# Designing a minibinder against L antigen family member 3

The target is L antigen family member 3.

Target sequence: MSMDLTATSKPLLTANVCIPFFTDKDAEIAYNTLRVDKEPPRGGCVKTLSVEGKNLNISYTATDPKKLRVGINSFMDSLTLVIETIQMFGGSIDT
Starting binder sequence: MKRRKLKMRIKRTLPGFDLSAQRFAFELLRELIGRYATSVDLYIEPNDDELVLQFSLEFEGDEEELEEIEEEVEEEIEEAVREYLRRRR

The predicted pose of the binder on its target:
């Protein structure tokens, strides 16, 4: 690997969040709800969602901490609302 | 001089299993990201009457920088948890 001396020292920033739900159905509901949001790729970060069993996994990568922070803030607000809704209604998103 | 990595693992157990505790964890994650951590992992584990938060953080720098970062992060997390518990009642 004798490449590019312009490989800058800017670190690739990562954030990973693992949220367990009570059932795999709840995790899937959250995944499907959150994935339909418009992607914030213009926010300068890459967001990846996945679900495995009862766990919702969210992964972010970016090279600019301000852009990463903006993307995380917006998504975390949405995630918090979804979690609250699911927990209040026992795995059903109503009303 | 020498560049190395600092890995911190912080585990806190909060009373209650409600949205207030989860929102606090997300806000704290946001603050830790802003301190130029190269990696931040947040694990939330509900356990009946408690909420267990596990943060795995990674920073990079020279020895002097990392010592300052470690102290500041630990103090910030401790202060944030203390303030959250105070507001909770």
């Amino acid at each position: 690997m004798s490449m590019d001396l312009t490989a800058t020292s800017k670190p690739l920033l990562t954030a990973n969040v693992c949220i367990p739900f009570f059932t795999d159905k709840d995790a899937e509901i959250a995944y499907n709800t959150l994935r339909v949001d418009k992607e914030p790729p213009r926010g300068g970060c890459v967001k990846t969602l996945s679900v495995e069993g009862k766990n919702l996994n969210i992964s972010y990568t970016a090279t600019d901490p301000k852009k990463l922070r903006v993307g995380i803030n917006s998504f975390m607000d949405s995630l918090t609302l979804v979690i609250e809704t699911i927990q209040m209604f026992g795995g059903s998103i109503d009303t | 001089m020498k560049r190395r990595k600092l890995k911190m693992r912080i585990k806190r157990t909060l009373p209650g299993f409600d949205l207030s505790a989860q929102r606090f964890a997300f806000e704290l994650l946001r603050e830790l990201i802003g301190r130029y951590a190269t990696s931040v992992d947040l694990y939330i584990e509900p356990n009946d009457d408690e909420l267990v938060l596990q943060f795995s953080l990674e920073f990079e720098g020279d020895e002097e920088e990392l010592e300052e970062i470690e102290e500041e992060v630990e103090e910030e997390i401790e202060e944030a948890v203390r303030e959250y518990l105070r507001r909770r009642r």

The structures are predicted models, and every effect on binding is a computational judgement, based on how a structure prediction model scored the interface.

## 1. Leu29→Phe/Tyr43→Val

The first design changed Leu29, on the binder's helix 1, to Phe and Tyr43, on its strand 2, to Val. The predicted effect was positive, and both edits were carried forward. Leu29 had packed against the target's Val17 alone; Phe29 also reached Ile72 and Met76 on the target's helix. Val43 kept the contact Tyr43 had made with target Cys18. A larger, aromatic side chain probably suits this greasy patch better, though the two edits were not tested apart.

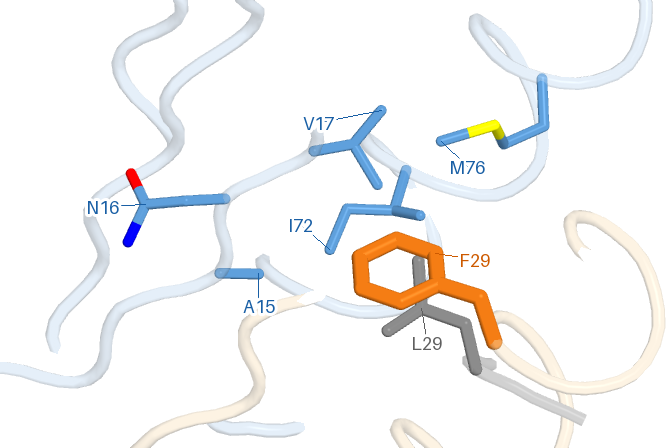
Leu29→Phe on the binder, with the old side chain in gray, the new one in orange, and target residues including Val17, Ile72 and Met76 in blue. Each close-up shows one of several predicted models, with close polar atoms joined by dashes; the description keeps to bonds found in a majority of the models.

## 2. Arg30→Pro/Asp41→Ala

The next design replaced Arg30 on helix 1 with Pro and Asp41 on strand 2 with Ala. It was predicted to bind worse, so neither edit was kept. Arg30 had packed on target Asn73 and formed a salt bridge with target Asp77. Pro30 leaned on Arg69 and Ile72 instead, and has no charge to offer Asp77. Asp41 had made a hydrogen bond to target Asn16, which Ala41 could not replace. Binder Arg23 also lost its salt bridge with target Glu84. Lost polar and charged contacts probably contributed, but the share of each edit is unknown.

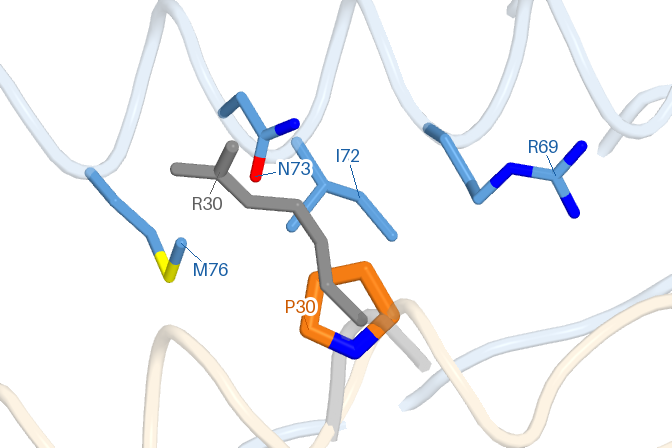
Arg30→Pro, with the old binder laid onto the new pose, near target residues Arg69, Ile72, Asn73 and Met76.

## 3. Leu19→Tyr/Phe29→Ser

Here two helix 1 positions changed: Leu19 to Tyr, and Phe29 to Ser. The calculation strongly disfavored the pair, and the best design so far stood. Tyr19 did find partners, packing on the target's Phe22, Ile83 and Gln87 where Leu19 had touched Ile83 and Glu84. Ser29, however, held none of Phe29's contacts with target Val17, Ile72 and Met76. A small, polar side chain likely leaves that greasy patch unfilled, although the effect of Tyr19 cannot be separated out.

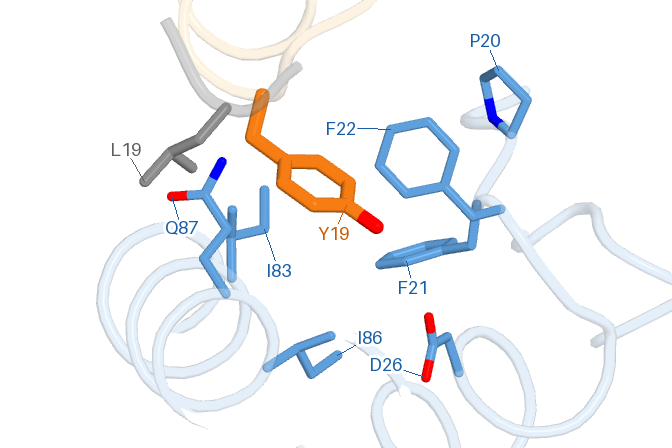
Leu19→Tyr on the binder, beside target residues including Phe22, Ile83 and Gln87.

## 4. Val40→Glu/Leu51→Gln

This design put Glu in place of Val40 on strand 2, and Gln in place of Leu51 on strand 3. It was expected to reduce affinity greatly, and both edits were dropped. Yet the contacts changed little. The backbone of residue 40 kept its hydrogen bonds to the backbones of target Thr14 and Asn16. Leu51 had only grazed target Pro20, and Gln51 lost even that. Binder Phe29 no longer packed on target Ile72. These small differences do not explain so large a predicted loss.

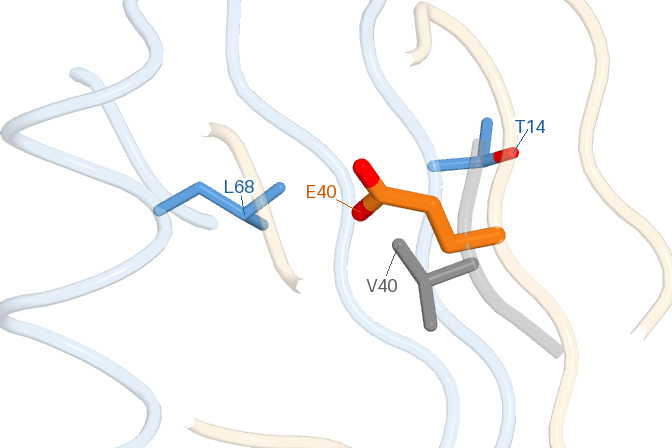
Val40→Glu on the binder, with target residues Thr14 and Leu68.

## 5. Phe17→Val/Phe29→Ile/Tyr36→Trp

Three edits came together: Phe17→Val and Tyr36→Trp in loops, and Phe29→Ile on helix 1. The combination was predicted to be very harmful, and the best design so far was unchanged. Phe17 had packed on the target's Pro20, Phe21 and Phe22; Val17 on the binder held none of them. Ile29 made only slight contact with target Val17 and Met76, and lost Ile72. Trp36 did not keep Tyr36's contact with target Pro65. The likeliest reason is lost aromatic packing, but three positions changed at once.

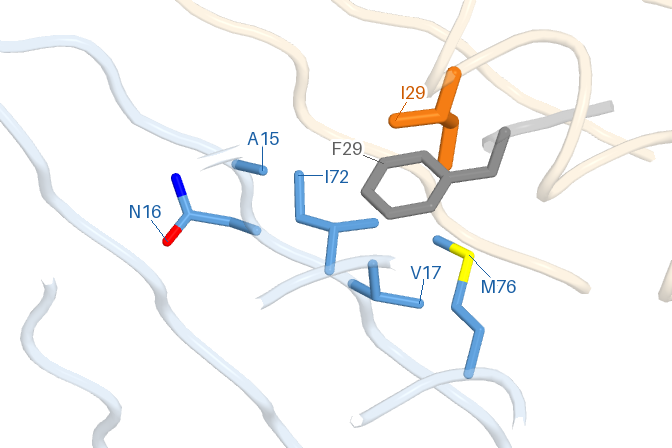
Phe29→Ile on the binder, near target residues Val17, Ile72 and Met76.

## 6. Tyr36→His/Leu42→Val

Tyr36, in a loop, became His, and Leu42, on strand 2, became Val. The predicted effect was strongly negative, so neither edit went forward. His36 lost the contact with target Pro65. Val42 kept its backbone hydrogen bonds to target Asn16 and Cys18, but its shorter side chain no longer packed on target Val17. Binder Phe29 also lost target Met76. Reduced greasy contact may be part of the reason, though it seems modest beside the size of the loss.

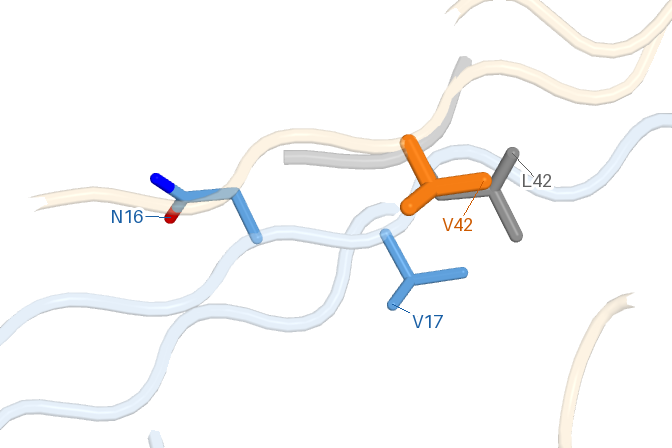
Leu42→Val on the binder, with target residues Asn16 and Val17.

## 7. Val40→Ala/Pro46→Leu

Two strand 2 positions were edited, Val40 to Ala and Pro46 to Leu. The design was predicted to bind worse, and the edits were set aside. Ala40 preserved the backbone hydrogen bonds to target Thr14 and Asn16. Leu46 traded Pro46's contact with target Pro20 for one with Phe22. Elsewhere, the binder's Phe17 lost target Phe21, Arg23 lost its salt bridge with Glu84, and Phe26 lost Ile83. Those losses fit the outcome, but the contacts do not show which edit caused them.

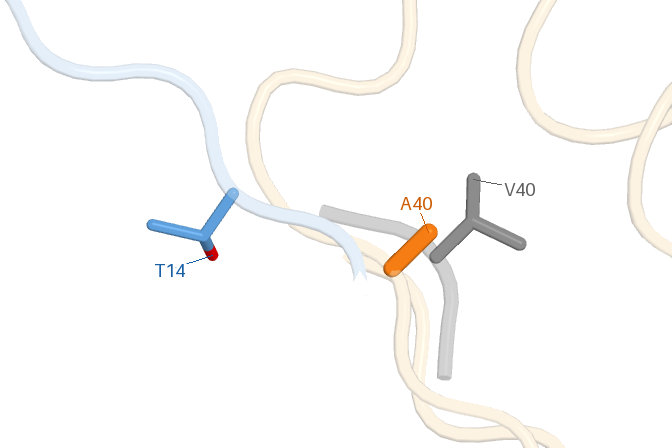
Val40→Ala on the binder, beside target residue Thr14.

## 8. Gln22→Ser/Arg30→Glu/Val43→Leu

This design combined Gln22→Ser and Arg30→Glu on helix 1 with Val43→Leu on strand 2. The calculation disfavored it heavily, and none of the edits was adopted. The model did not settle on a trustworthy arrangement, so the new contacts cannot be read. In the best design so far, the side chain of Gln22 hydrogen-bonded to the backbone of target Pro20, Arg30 paired with target Asp77, and Val43 packed on target Cys18. Glu30 would place a negative charge near the acidic Asp77, a probable contributor.

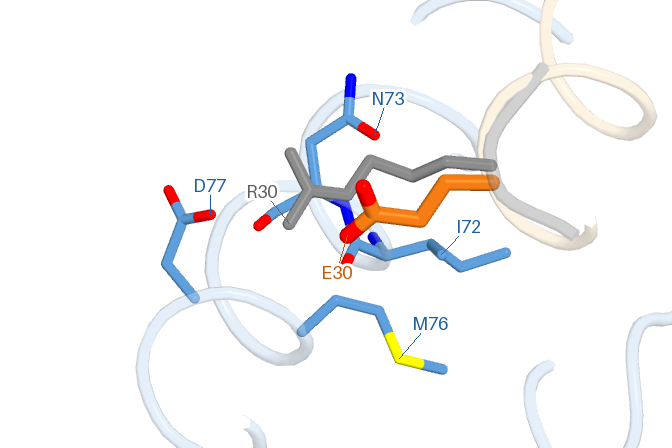
Arg30→Glu, with the variant laid onto the earlier design's pose, near target residues Ile72, Asn73, Met76 and Asp77.

## 9. Gln22→Arg/Phe26→Leu

Both edits fell on helix 1: Gln22 to Arg, and Phe26 to Leu. Together they were expected to enhance affinity, and both joined the best design so far. Arg22 kept the side-chain hydrogen bond to the backbone of target Pro20, added one to target Gln87, and packed on target Ile19. Leu26 still packed on the target's Ile19, Met76 and Leu79, giving up only Ile83. Binder Ile44 gained contact with Ile19. The longer, polar reach of Arg22 probably helped, but Leu26 may also have played a part.

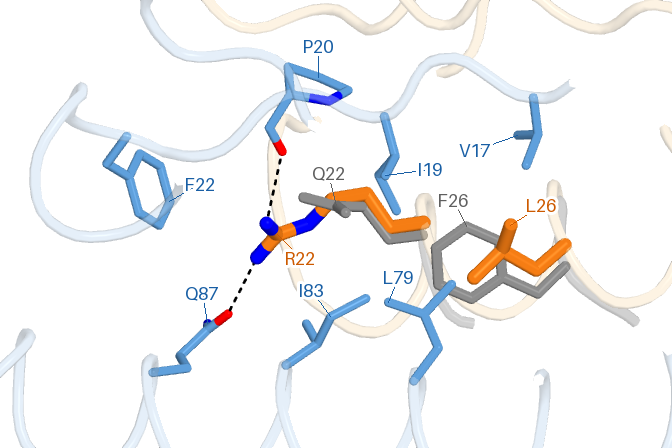
Phe26→Leu and Gln22→Arg on the binder, with target residues including Ile19, Pro20, Leu79 and Gln87.

## 10. Phe29→Tyr/Leu42→Lys

Phe29 on helix 1 became Tyr, and Leu42 on strand 2 became Lys. The design was predicted to bind far worse, and the previous best was retained. No reliable pose emerged, so only the earlier contacts can be described. Phe29 had packed on the target's Ala15, Asn16, Val17 and Met76, while Leu42 had packed on Val17 and bonded through its backbone to Asn16 and Cys18. A charged Lys beside greasy Val17 is a plausible problem, though the pair does not isolate it.

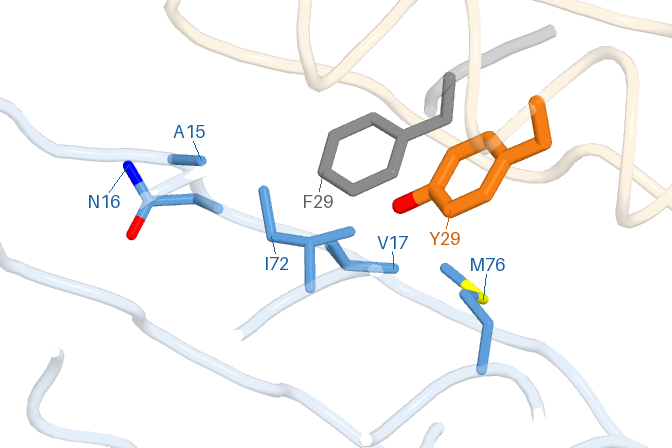
Phe29→Tyr on the binder, near target residues Ala15, Asn16, Val17, Ile72 and Met76.

## 11. Asp18→Ser/Leu26→Glu/Ile44→Val

The edits were Asp18→Ser in a loop, Leu26→Glu on helix 1 and Ile44→Val on strand 2. The predicted effect was severely negative, and nothing was carried over. Again the model gave no dependable pose. Asp18 had scarcely met target Gln87. Leu26 had sat against the target's Ile19, Met76 and Leu79, and Ile44 against Ile19 and Pro20. Putting a negative charge at position 26, among greasy target side chains, is the likeliest source of trouble, but the other edits were not ruled out.

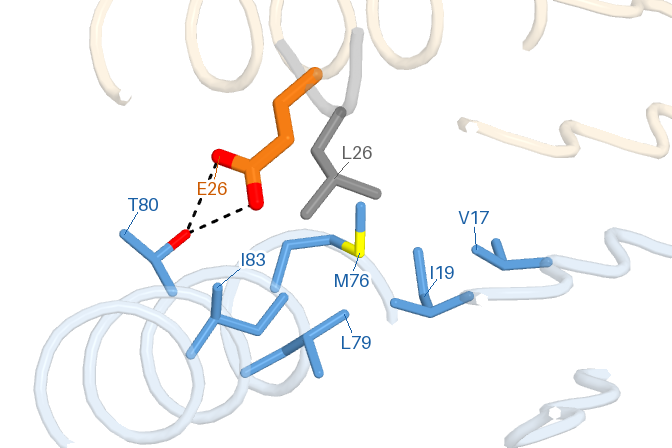
Leu26→Glu on the binder, with target residues including Ile19, Met76, Leu79 and Ile83.

## 12. Ala21→Ser/Arg23→Lys/Glu64→Ala

This design changed Ala21 to Ser and Arg23 to Lys on helix 1, and Glu64 to Ala on helix 2. It was favored by the calculation, and all three edits were carried forward. Lys23 did just what Arg23 had done, packing on target Thr80 and forming a salt bridge with target Glu84, as either positive charge can. Positions 21 and 64 had no steady contact with the target before or after. The contacts therefore do not explain the predicted gain.

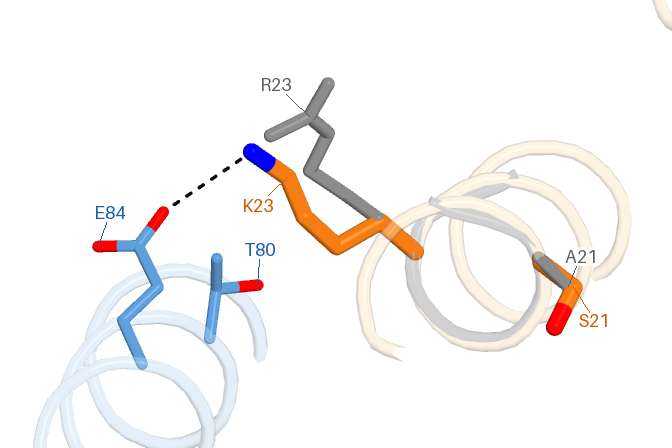
Arg23→Lys and Ala21→Ser on the binder, beside target residues Thr80 and Glu84.

## 13. Phe17→Lys/Arg35→Ser

Two loop residues were replaced, Phe17 by Lys and Arg35 by Ser. The pair was predicted to be harmful, and the best design so far remained in place. Lys17 kept none of Phe17's packing on the target's Pro20, Phe21 and Phe22. Ser35 only brushed target Arg69, where Arg35 had made no steady contact. Binder Arg22 lost target Ile19 and its hydrogen bond to Gln87, and Phe29 lost Met76. A charged, non-aromatic side chain probably suits this greasy, aromatic corner poorly.

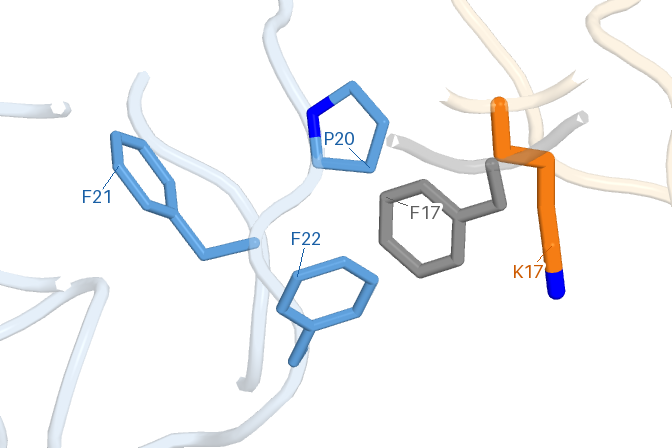
Phe17→Lys on the binder, with target residues Pro20, Phe21 and Phe22.

## 14. Arg22→Ala/Asp41→Gly

Arg22 on helix 1 was cut back to Ala, and Asp41 on strand 2 to Gly. This was expected to reduce affinity sharply, and both edits were rejected. Ala22 lost everything Arg22 had offered: packing on target Ile19 and hydrogen bonds to the backbone of Pro20 and to Gln87. Gly41 lost the hydrogen bond to target Asn16 and barely met that residue. Binder Ile44 also let go of Ile19. Removing two polar side chains probably cost the design its hydrogen bonds, but their separate weights are unknown.

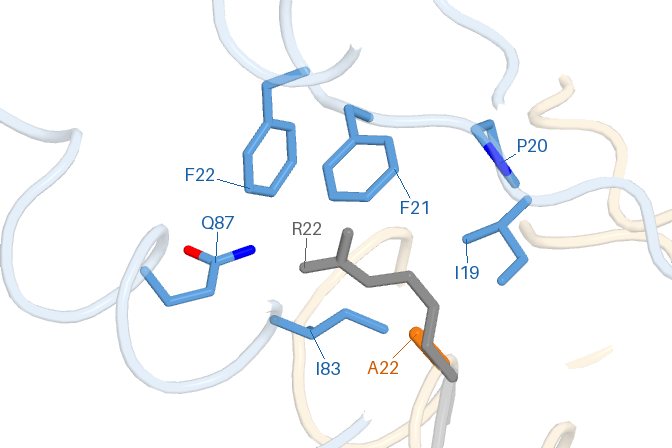
Arg22→Ala on the binder, near target residues including Ile19, Pro20 and Gln87.

## 15. Phe29→Tyr/Asp41→Arg

Phe29 on helix 1 became Tyr again, this time with Asp41→Arg on strand 2. The predicted effect was neutral, so the best design so far was left as it was. Tyr29 kept its packing on target Asn16, Val17 and Met76, lost Ala15, and gained a side-chain hydrogen bond to the backbone of Asn16. Arg41 gave up Asp41's hydrogen bond to Asn16 but still packed on it. Gains and losses may roughly have balanced. Tyr29 need not be damaging in itself.

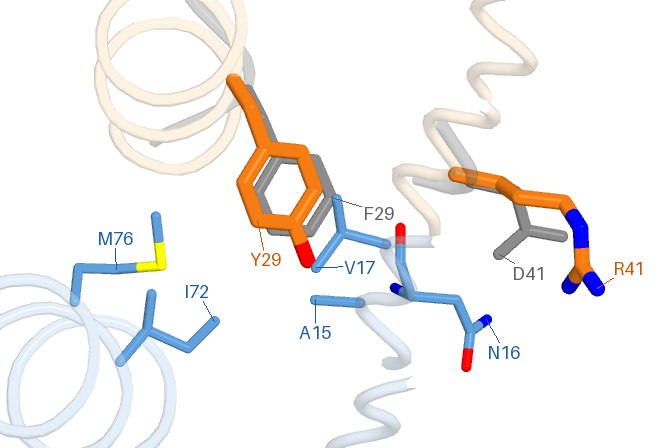
Phe29→Tyr and Asp41→Arg on the binder, with target residues Ala15, Asn16, Val17, Ile72 and Met76.

## 16. Leu19→Ser/Arg22→Leu

On helix 1, Leu19 was changed to Ser and Arg22 to Leu. The calculation saw essentially no difference, and neither edit was taken up. Ser19 packed on the target's Glu84 and Gln87, losing Ile83. Leu22 lost the hydrogen bonds to the backbone of Pro20 and to Gln87, but packed on Pro20 and Ile83. Greasy contact may have made up for the lost polar ones, even though binder Phe29 lost Met76 and Ile44 lost Ile19.

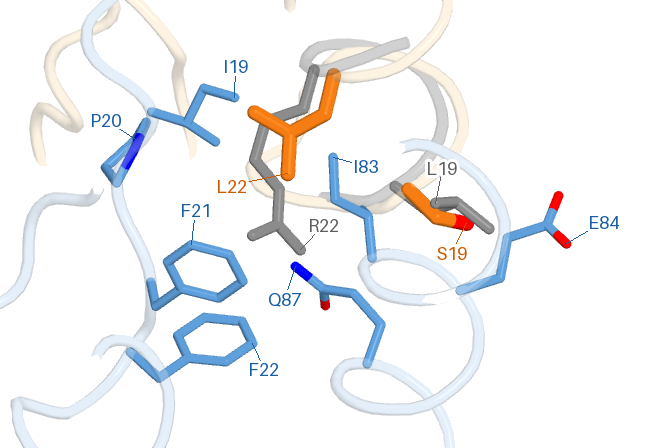
Arg22→Leu and Leu19→Ser on the binder, beside target residues including Pro20, Ile83, Glu84 and Gln87.

## 17. Phe17→Tyr/Arg35→Gln

In the loops, Phe17 became Tyr and Arg35 became Gln. The design was predicted to bind worse, and the edits were not kept. Tyr17 gained a side-chain hydrogen bond to the backbone of target Pro20 and held Phe22, but lost its packing on Pro20 and Phe21. Neither residue at position 35 made steady contact. Binder Leu19 lost target Ile83, while Arg22 and Leu26 both lost Ile19. The added polar group apparently did not repay the lost greasy contact.

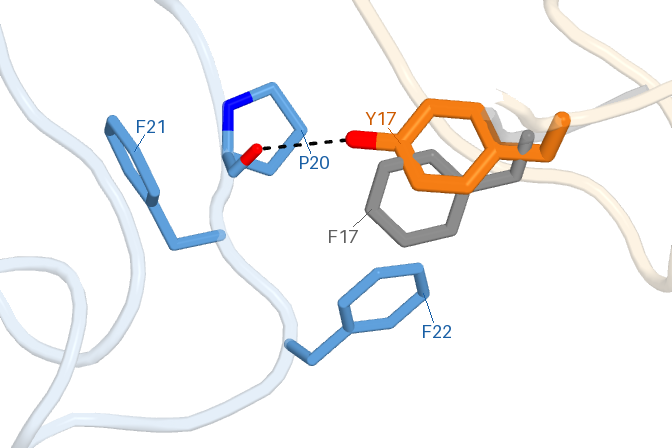
Phe17→Tyr on the binder, with target residues Pro20, Phe21 and Phe22.

## The best design overall

The best design overall was the one that introduced Ala21→Ser/Arg23→Lys/Glu64→Ala, on top of Leu29→Phe/Tyr43→Val and Gln22→Arg/Phe26→Leu. It was predicted to bind far better than the starting design, with a confidently modelled interface.

Final binder sequence: MKRRKLKMRIKRTLPGFDLSSRKFALELFRELIGRYATSVDLVIEPNDDELVLQFSLEFEGDEAELEEIEEEVEEEIEEAVREYLRRRR

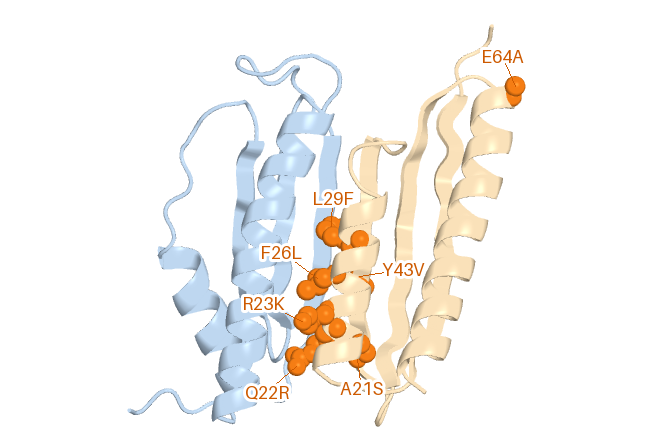
The whole final complex, with the target in pale blue, the binder in pale orange, and the side chains that differ from the start as orange spheres.

## What this target wants from a binder

The predictions favor a greasy face on helix 1, flanked by polar and charged contacts. At position 29 they favor an aromatic: Phe was best, Tyr was neutral in one pairing, and designs with Ser or Ile fared much worse. Position 26 favors a greasy side chain such as Leu. Phe17 appears valuable against the target's Pro20, Phe21 and Phe22, since every design that replaced it did worse, though always alongside other edits.

Around that face, Arg22 can reach target Pro20 and Gln87; Leu was tolerated there in one pairing, while designs with Ser or Ala lost heavily. A positive charge at position 23 suits target Glu84, and Arg30 suits Asp77. On strand 2, backbone hydrogen bonds to target Thr14, Asn16 and Cys18 support the interface, but keeping them did not rescue the edits at Val40 or Leu42, where greasy residues remain the safer choice. Asp41 bonds to Asn16, yet Arg was tolerated there in one pairing.

The predictions advise against negative charge at positions 26, 30 and 40, Lys at 17 or 42, and small side chains at 22 or 29. Because the edits came in groups, these remain well-supported suspicions rather than isolated effects.